# Substitutions at the interface of an antibody Fv and an acyl carrier protein

The binder, an antibody Fv, covers a mostly helical surface of a bacterial acyl carrier protein, together with a short connecting loop. Acidic and hydrophobic side chains lie close together on this surface.

Target sequence: MTDLEKYTNVFTELFAKSADEVKKLHYQDILEWDSVGHMTLISSLEEAFDIMMETDDIIDFESYEKGIEILKKYGVSFDA

Starting design: VH: QVQLQESGPGLVKPSQTLSLTCSFSGFSLSNFNLGVGWIRQPSGKGLEWLAYIRSNDKKFYNPSLKSRLTISKDTSKNQVSLKITSVTAADTAVYFCARKFLRRLDYWGQGTLVTVSS VL: DIQMTQSTSSLSASVGDRVTITCRASQRSTLFFAWYQQKPGKAVKLLIYYTSALQSGVPSRFSGSGSGTDYTLTISSLQQEDFATYFCQQFHNYTFTFGQGTKLEIK

The predicted pose of the binder on its target:
Amino acid sequence: MTDLEKYTNVFTELFAKSADEVKKLHYQDILEWDSVGHMTLISSLEEAFDIMMETDDIIDFESYEKGIEILKKYGVSFDA
Amino acid sequence: QVQLQESGPGLVKPSQTLSLTCSFSGFSLSNFNLGVGWIRQPSGKGLEWLAYIRSNDKKFYNPSLKSRLTISKDTSKNQVSLKITSVTAADTAVYFCARKFLRRLDYWGQGTLVTVSS
Amino acid sequence: DIQMTQSTSSLSASVGDRVTITCRASQRSTLFFAWYQQKPGKAVKLLIYYTSALQSGVPSRFSGSGSGTDYTLTISSLQQEDFATYFCQQFHNYTFTFGQGTKLEIK
């Protein structure tokens, strides 16, 4: 399973949405991605990639696309 | 329903190894968001986290006790075990196991008392 | 590394009172702050996680708040069954750290 597939699966499982839907999501675009959903998402990504995100990065994680940029800082390559 | 239950020897002599088993039901360690941890409480004192093991077999230990602790799991039996080597009276406590869900301990066992005495 | 301090070890109150229990972290923590309830003869119960999120099945009279280093648990109208010891907890750098506990006694 690629890093991108693993990343996307965290979103699709948490939010019960398709891969195409989650790739366009921003924080609070859906009811499930509220503050509790956000901290659940962050925690699930941290466990999946064995990382600990800094508080500023947690706050800045506003979308699926922004999250990819943030996780690169922690060594996630997203290369196929 | 999620349940966890501790079992242990009750009494252990100084310098021996303390072995504890957590048997759980109502979940399995099949999801990376889940783990099982161990916490202890000496009489009249606070809670001290000892270790946790994740579903992917990654293990984490309290740094002050790390050299004496070994955590392991048996997924087929839904059990997690903790060993504490070279025990002293300071290891006398109630020992709890708990389910780790992400960053929290959401279900706990009732605890088992272990006394270290000559 | 991080110490959790509950400055009050024991607290007495009457049924119906509003009660606040405080906890201080030795340095600014991540957002993973929780509160637990311990009653004699019962399993420890998670009340609040992520500073303010109420765990399923926990009465709404319990609430949590805080930021930076200072965190509180509030019981808005104390009930007889709330007699217990309350622990704060932080998760940081793969480690769980607990406060010393605050024993709540009913007058």

Nothing here is measured in the laboratory: all structures are predicted, and each effect is judged from the computed interface. Numbering is sequential along each chain. Binder residues are marked heavy or light, and unmarked residues belong to the target.

In the starting design, heavy R54, heavy K58, heavy K100 and heavy R103 form salt bridges with the acidic cluster of E46, E47 and D50. The light chain covers V36, M39 and M52.

## The D50 loop and the adjoining helix

The substitution light Y94->R leaves the binder with about the same predicted attraction to the target. The tyrosine, in CDR-L3, hydrogen-bonds to the backbone of D50 and rests against M52. Arginine keeps both interactions and adds a salt bridge to D50, while light F91 loses contact with M52. Gain and loss may cancel, and the substitution is not kept.

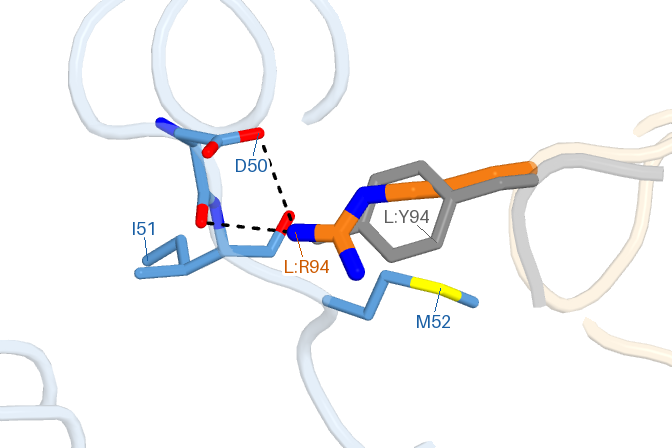
Light Y94->R beside D50, I51 and M52, with the old side chain in gray, the new one in orange and target residues in blue. In every panel, a dashed line is a polar contact in that particular model; some don't hold up in repeat predictions, and the text doesn't count them.

Predicted affinity for the design with heavy R54->E and light N93->F falls sharply. Heavy R54, in CDR-H2, forms salt bridges with E47 and D50 and bonds to the E47 backbone, whereas light N93 only grazes M52. The variant cannot be placed reliably. Repulsion between the new glutamate and the acidic cluster is a plausible cause, although the two substitutions are not separated.

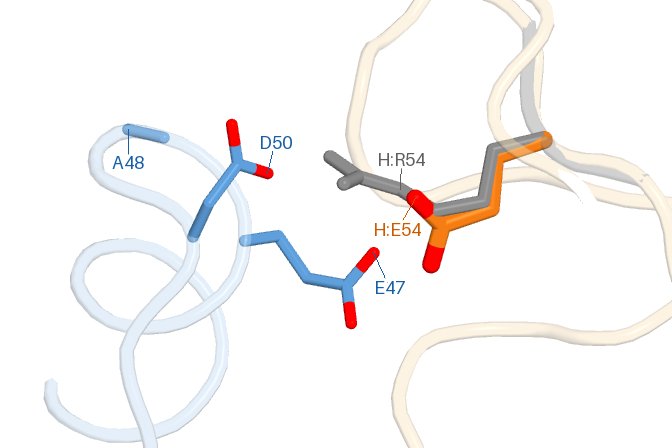
Heavy R54->E, laid onto the earlier design's pose, near E47, A48 and D50.

The heavy S30->N design is predicted to bind about as well as the start. Neither side chain at this CDR-H1 position makes a lasting contact with the target, and serine stays.

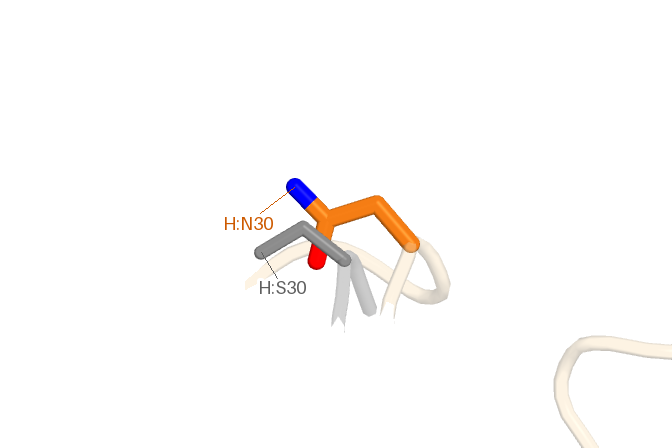
Heavy S30->N, with no target residue near enough to draw.

In the light Y94->I design, the binder's modelled hold on the target is much weaker. No dependable pose emerges, but the short, branched isoleucine side chain cannot reproduce the tyrosine's hydrogen bond to the D50 backbone, which may contribute to the loss.

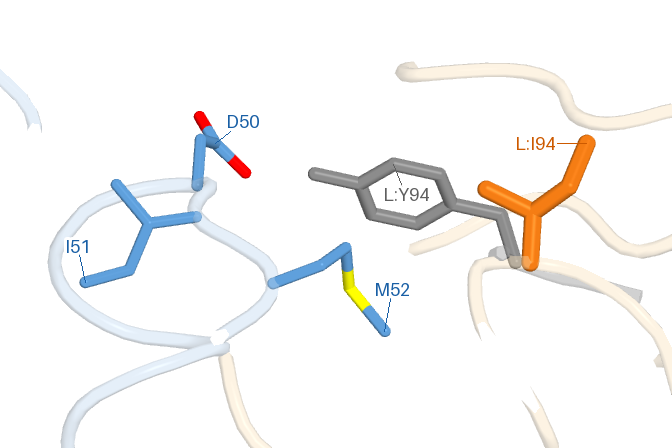
Light Y94->I beside D50, I51 and M52.

## The region around E46 and M52

With the start still the best design so far, heavy R103->Y with light T30->Y keeps predicted affinity near baseline. Heavy R103, in CDR-H3, pairs with both E46 and E47. In a shifted pose, its replacement hydrogen-bonds to E46 and lies against M39. Light position 30, which formerly just brushed T55, now bonds to Y27 and contacts I59.

Heavy N33, heavy F60 and light R28 also gain contacts, but heavy R54 lets go of E47. One set of interactions appears to be traded for a comparable one, and neither substitution is retained.

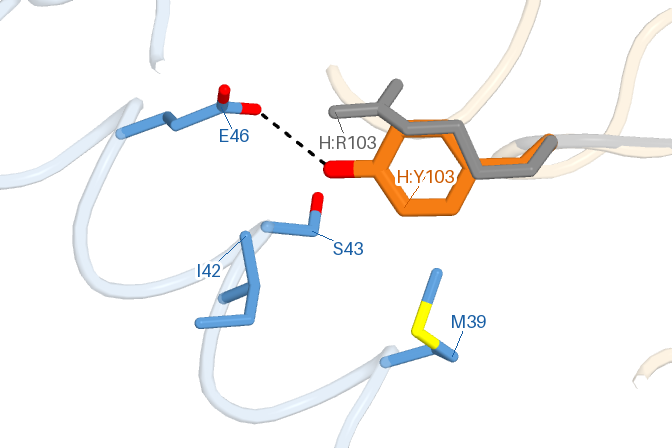
Heavy R103->Y near M39, I42, S43 and E46, with the old binder laid onto the new pose.

Together, heavy F60->R and heavy R103->H render the binder far more adherent to the target in the prediction. The phenylalanine in CDR-H2 has no steady partner, whereas arginine forms a salt bridge with D50. Histidine gives up the salt bridges of heavy R103, but fits against S43 and E47 and hydrogen-bonds to E46. Light Y94 also gains contact with I51 and a bond to the M52 backbone. The benefit cannot be assigned to either substitution alone, and both are carried forward.

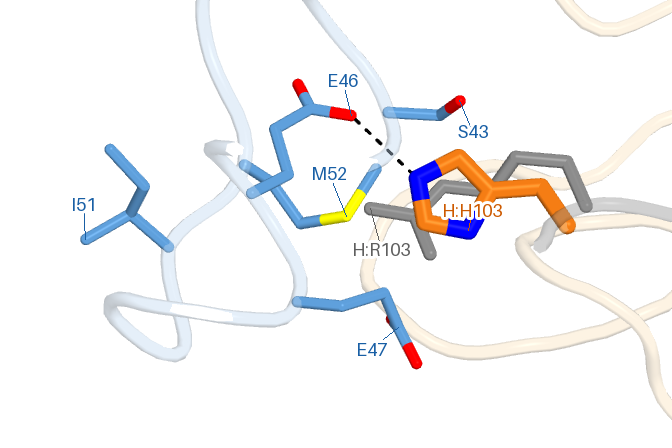
Heavy R103->H among S43, E46, E47, I51 and M52.

Predicted affinity for the design with light Y49->M and light Y94->A goes down. Light position 49, in the framework, only skims V36 before and after. Alanine loses the tyrosine's backbone bonds to D50 and M52 and scarcely reaches the loop, which seems the likelier cause. Light Y50 also moves its hydrogen bond from S43 to T40.

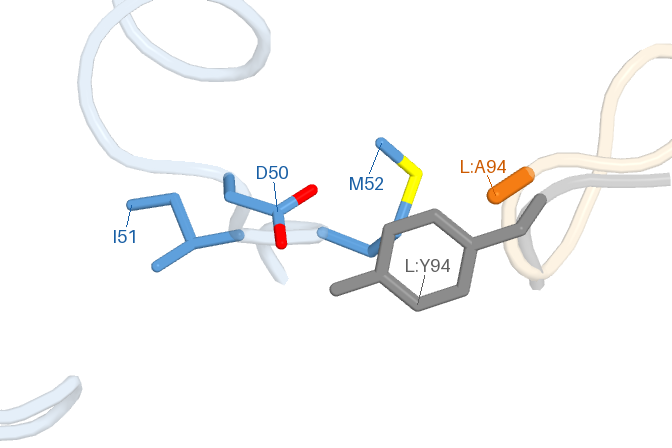
Light Y94->A beside D50, I51 and M52.

The light F32->Y design is predicted to bind better than the best design so far. This CDR-L1 ring remains against M39, S43 and E46, exchanges contact with I58 for M52, and now hydrogen-bonds to E46. Light A53 also settles against V36. Tyrosine probably suits this boundary because its ring covers methionines while its hydroxyl meets a carboxylate. The substitution is kept.

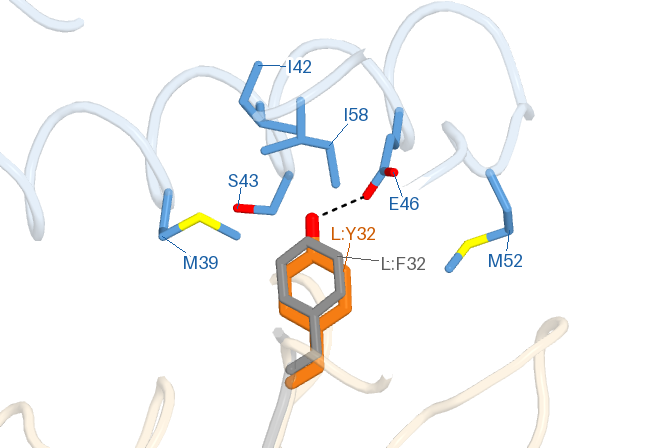
Light F32->Y among M39, S43, E46, M52 and I58.

With heavy R54->K and heavy F101->Y, the computed hold on the target is essentially unchanged. Lysine preserves the salt bridges to E47 and D50, and heavy position 101 has no stable contact with either ring. D50 gains a hydrogen bond from heavy N56 but loses its salt bridges to heavy K58 and heavy R60 and its backbone bond to light Y94, at no evident net cost. The pair is not adopted.

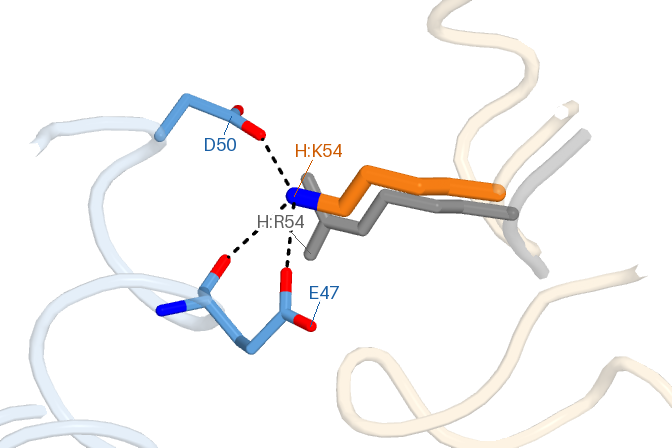
Heavy R54->K beside E47 and D50.

Relative to the best design so far, heavy H103->K with light Y94->G greatly lowers predicted affinity. Lysine replaces the histidine's hydrogen bond with salt bridges to E46 and E47. Glycine gives up nearly all of the tyrosine's contact with the loop, and light Y32 parts from M52. The added charge pairs apparently cannot compensate, although the lysine may carry a cost of its own.

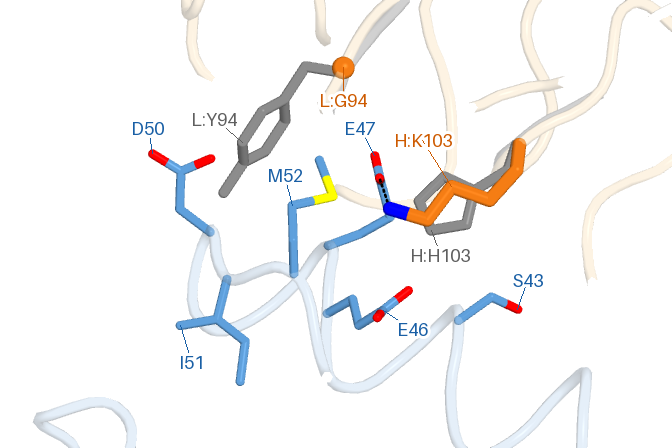
Heavy H103->K and light Y94->G with S43, E46, E47, D50, I51 and M52.

## The M39 patch and its polar neighbors

Combining heavy N33->K with light L31->F makes the modelled binder cling more tightly to the target. Heavy position 33 remains at the fringe of S44 and E47. In CDR-L1, leucine contacts only M39, whereas phenylalanine extends to T55, I58 and I59 as well. Broader coverage of this largely nonpolar patch is the likely explanation, though it is not tested alone. Both substitutions are carried forward.

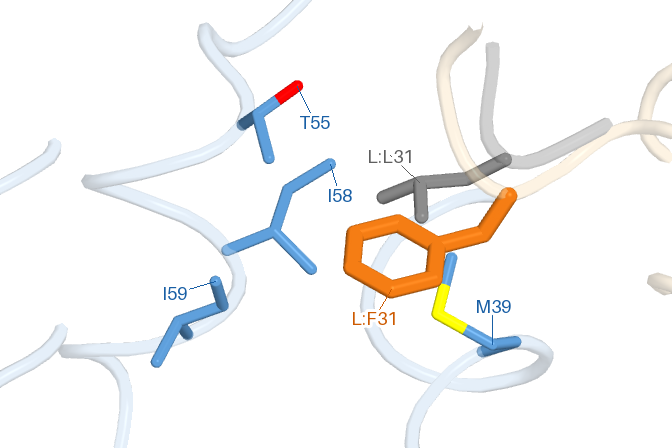
Light L31->F with M39, T55, I58 and I59.

Predicted affinity for the design with heavy R60->Y and light Y94->R stays about the same. Heavy position 60 exchanges its salt bridge to D50 for a hydrogen bond, while light R94 supplies a new salt bridge to that residue. The arginine still bonds to the D50 backbone and lies against M52, but lacks the I51 contact and the M52 backbone bond. The charge seems simply to move between chains, and the pair is not kept.

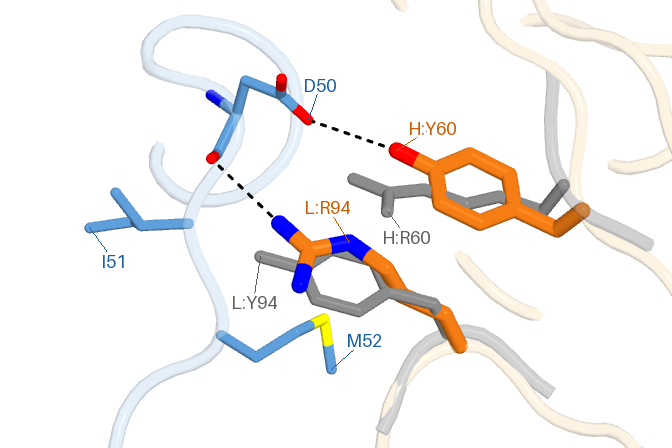
Light Y94->R and heavy R60->Y around D50, I51 and M52.

The design with heavy F32->S and light Y50->R is expected to bind far worse. Heavy F32, in CDR-H1, covers S44, E47 and A48, while light Y50, in CDR-L2, lies on M39 and T40 and hydrogen-bonds to S43. Removing both rings plausibly strips packing from the helix, but the variant's pose is too uncertain to say how.

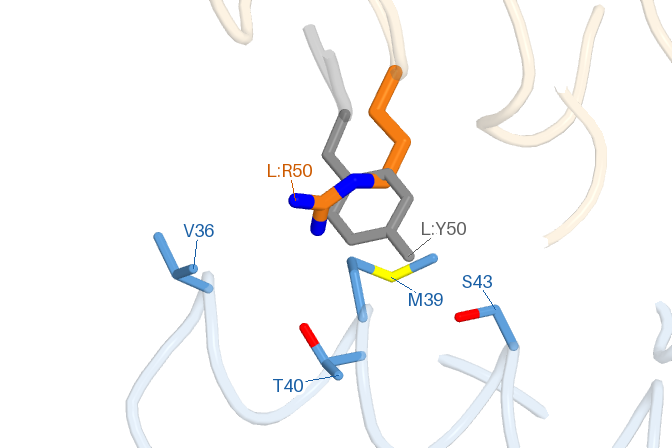
Light Y50->R near V36, M39, T40 and S43.

In the light Y94->L design, the predicted hold on the target is weaker. Leucine still rests on M52 but loses the I51 contact and the backbone bonds to D50 and M52. This single substitution suggests that nonpolar contact with M52 cannot replace a polar link to the loop.

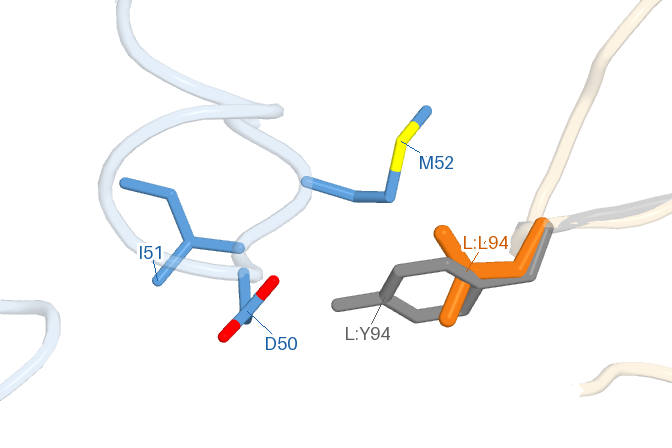
Light Y94->L beside D50, I51 and M52.

## The helix face around E47

Against the best design so far, heavy F32->Y keeps computed affinity near baseline. Either ring covers S44, E47 and A48, and the added hydroxyl finds no hydrogen-bond partner on the target. Phenylalanine is retained.

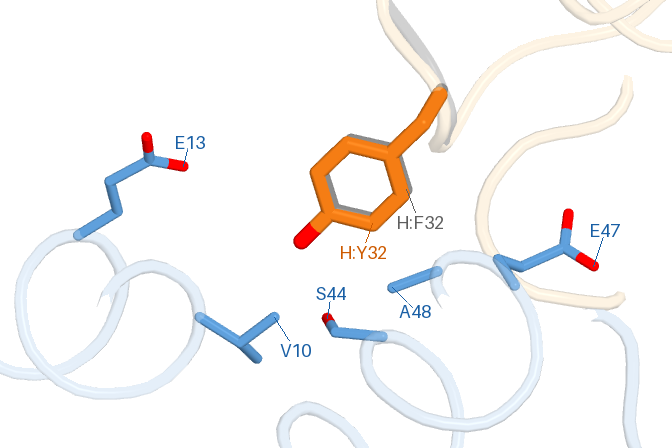
Heavy F32->Y near V10, E13, S44, E47 and A48.

Heavy K100->R with light Y32->L renders the predicted attachment much weaker. In CDR-H3, arginine fails to keep the lysine's salt bridge to E47. Leucine contacts M39 and I58 but lacks the tyrosine's bond to E46. The pose shifts, bringing light R28 to D56, I59 and D60, while heavy F32 leaves S44 and A48 and heavy R54 loses its E47 backbone bond. Either substitution could be loosening the grip on the acidic helix.

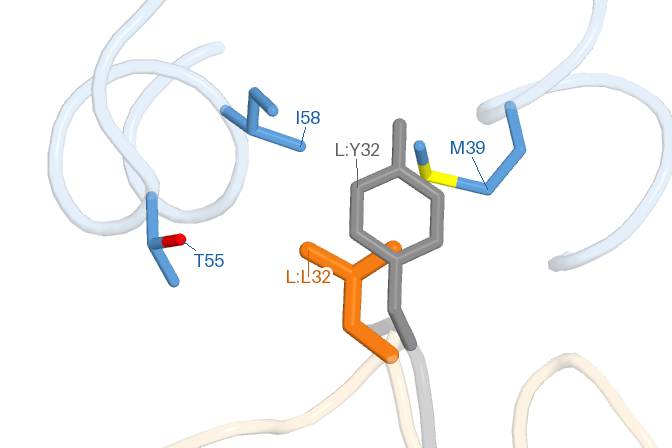
Light Y32->L near M39, T55 and I58, with the old binder laid onto the new pose.

Predicted affinity for heavy R54->K alone stays about the same. Lysine keeps the salt bridges to E47 and D50 and the E47 backbone bond, although some packing is lost, as is the bond from light Y94 to D50. Positive charge appears to matter more here than side-chain shape. Arginine stays.

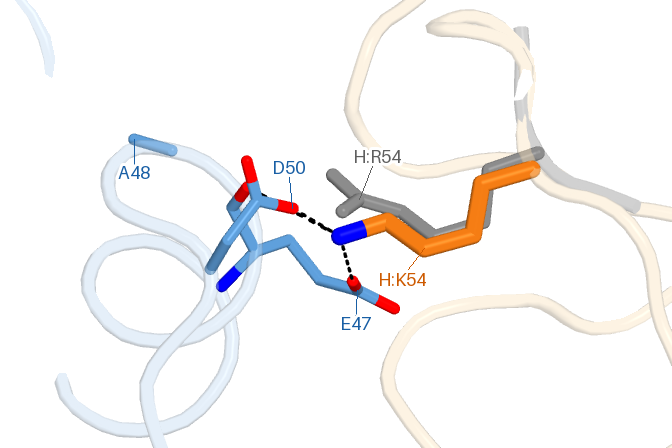
Heavy R54->K beside E47, A48 and D50.

## The interface as a whole

The best design overall carries heavy N33->K, heavy F60->R, heavy R103->H, light L31->F and light F32->Y. It is predicted to bind far better than the start, with a confidently modelled interface.

Final design: VH: QVQLQESGPGLVKPSQTLSLTCSFSGFSLSNFKLGVGWIRQPSGKGLEWLAYIRSNDKKRYNPSLKSRLTISKDTSKNQVSLKITSVTAADTAVYFCARKFLHRLDYWGQGTLVTVSS VL: DIQMTQSTSSLSASVGDRVTITCRASQRSTFYFAWYQQKPGKAVKLLIYYTSALQSGVPSRFSGSGSGTDYTLTISSLQQEDFATYFCQQFHNYTFTFGQGTKLEIK

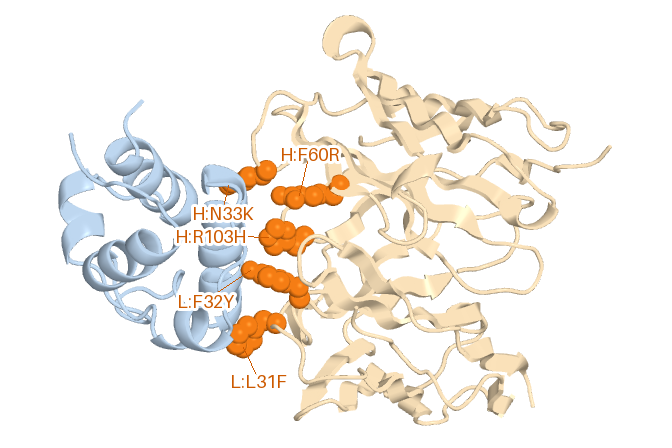
The whole final complex, with the target in pale blue, the binder in pale orange and side chains that differ from the start as orange spheres.

The predictions favor positive charge around E47 and D50, supplied by arginine or lysine at heavy position 54 along with heavy K58, heavy R60 and heavy K100. At E46, the favored design uses hydrogen bonds from closely fitting rings, heavy H103 and light Y32. Aromatic side chains cover much of the remaining surface: light F31 spans M39, I58 and I59, while light Y50 and heavy F32 lie along the helix. Light position 94 does best with a long side chain, tyrosine or arginine, that both contacts M52 and hydrogen-bonds to the loop backbone.

The predictions disfavor small or purely aliphatic residues at light position 94. On the less direct evidence of paired substitutions, they also argue against an acidic residue facing E47 and D50, and against removing the aromatic rings that line the helix.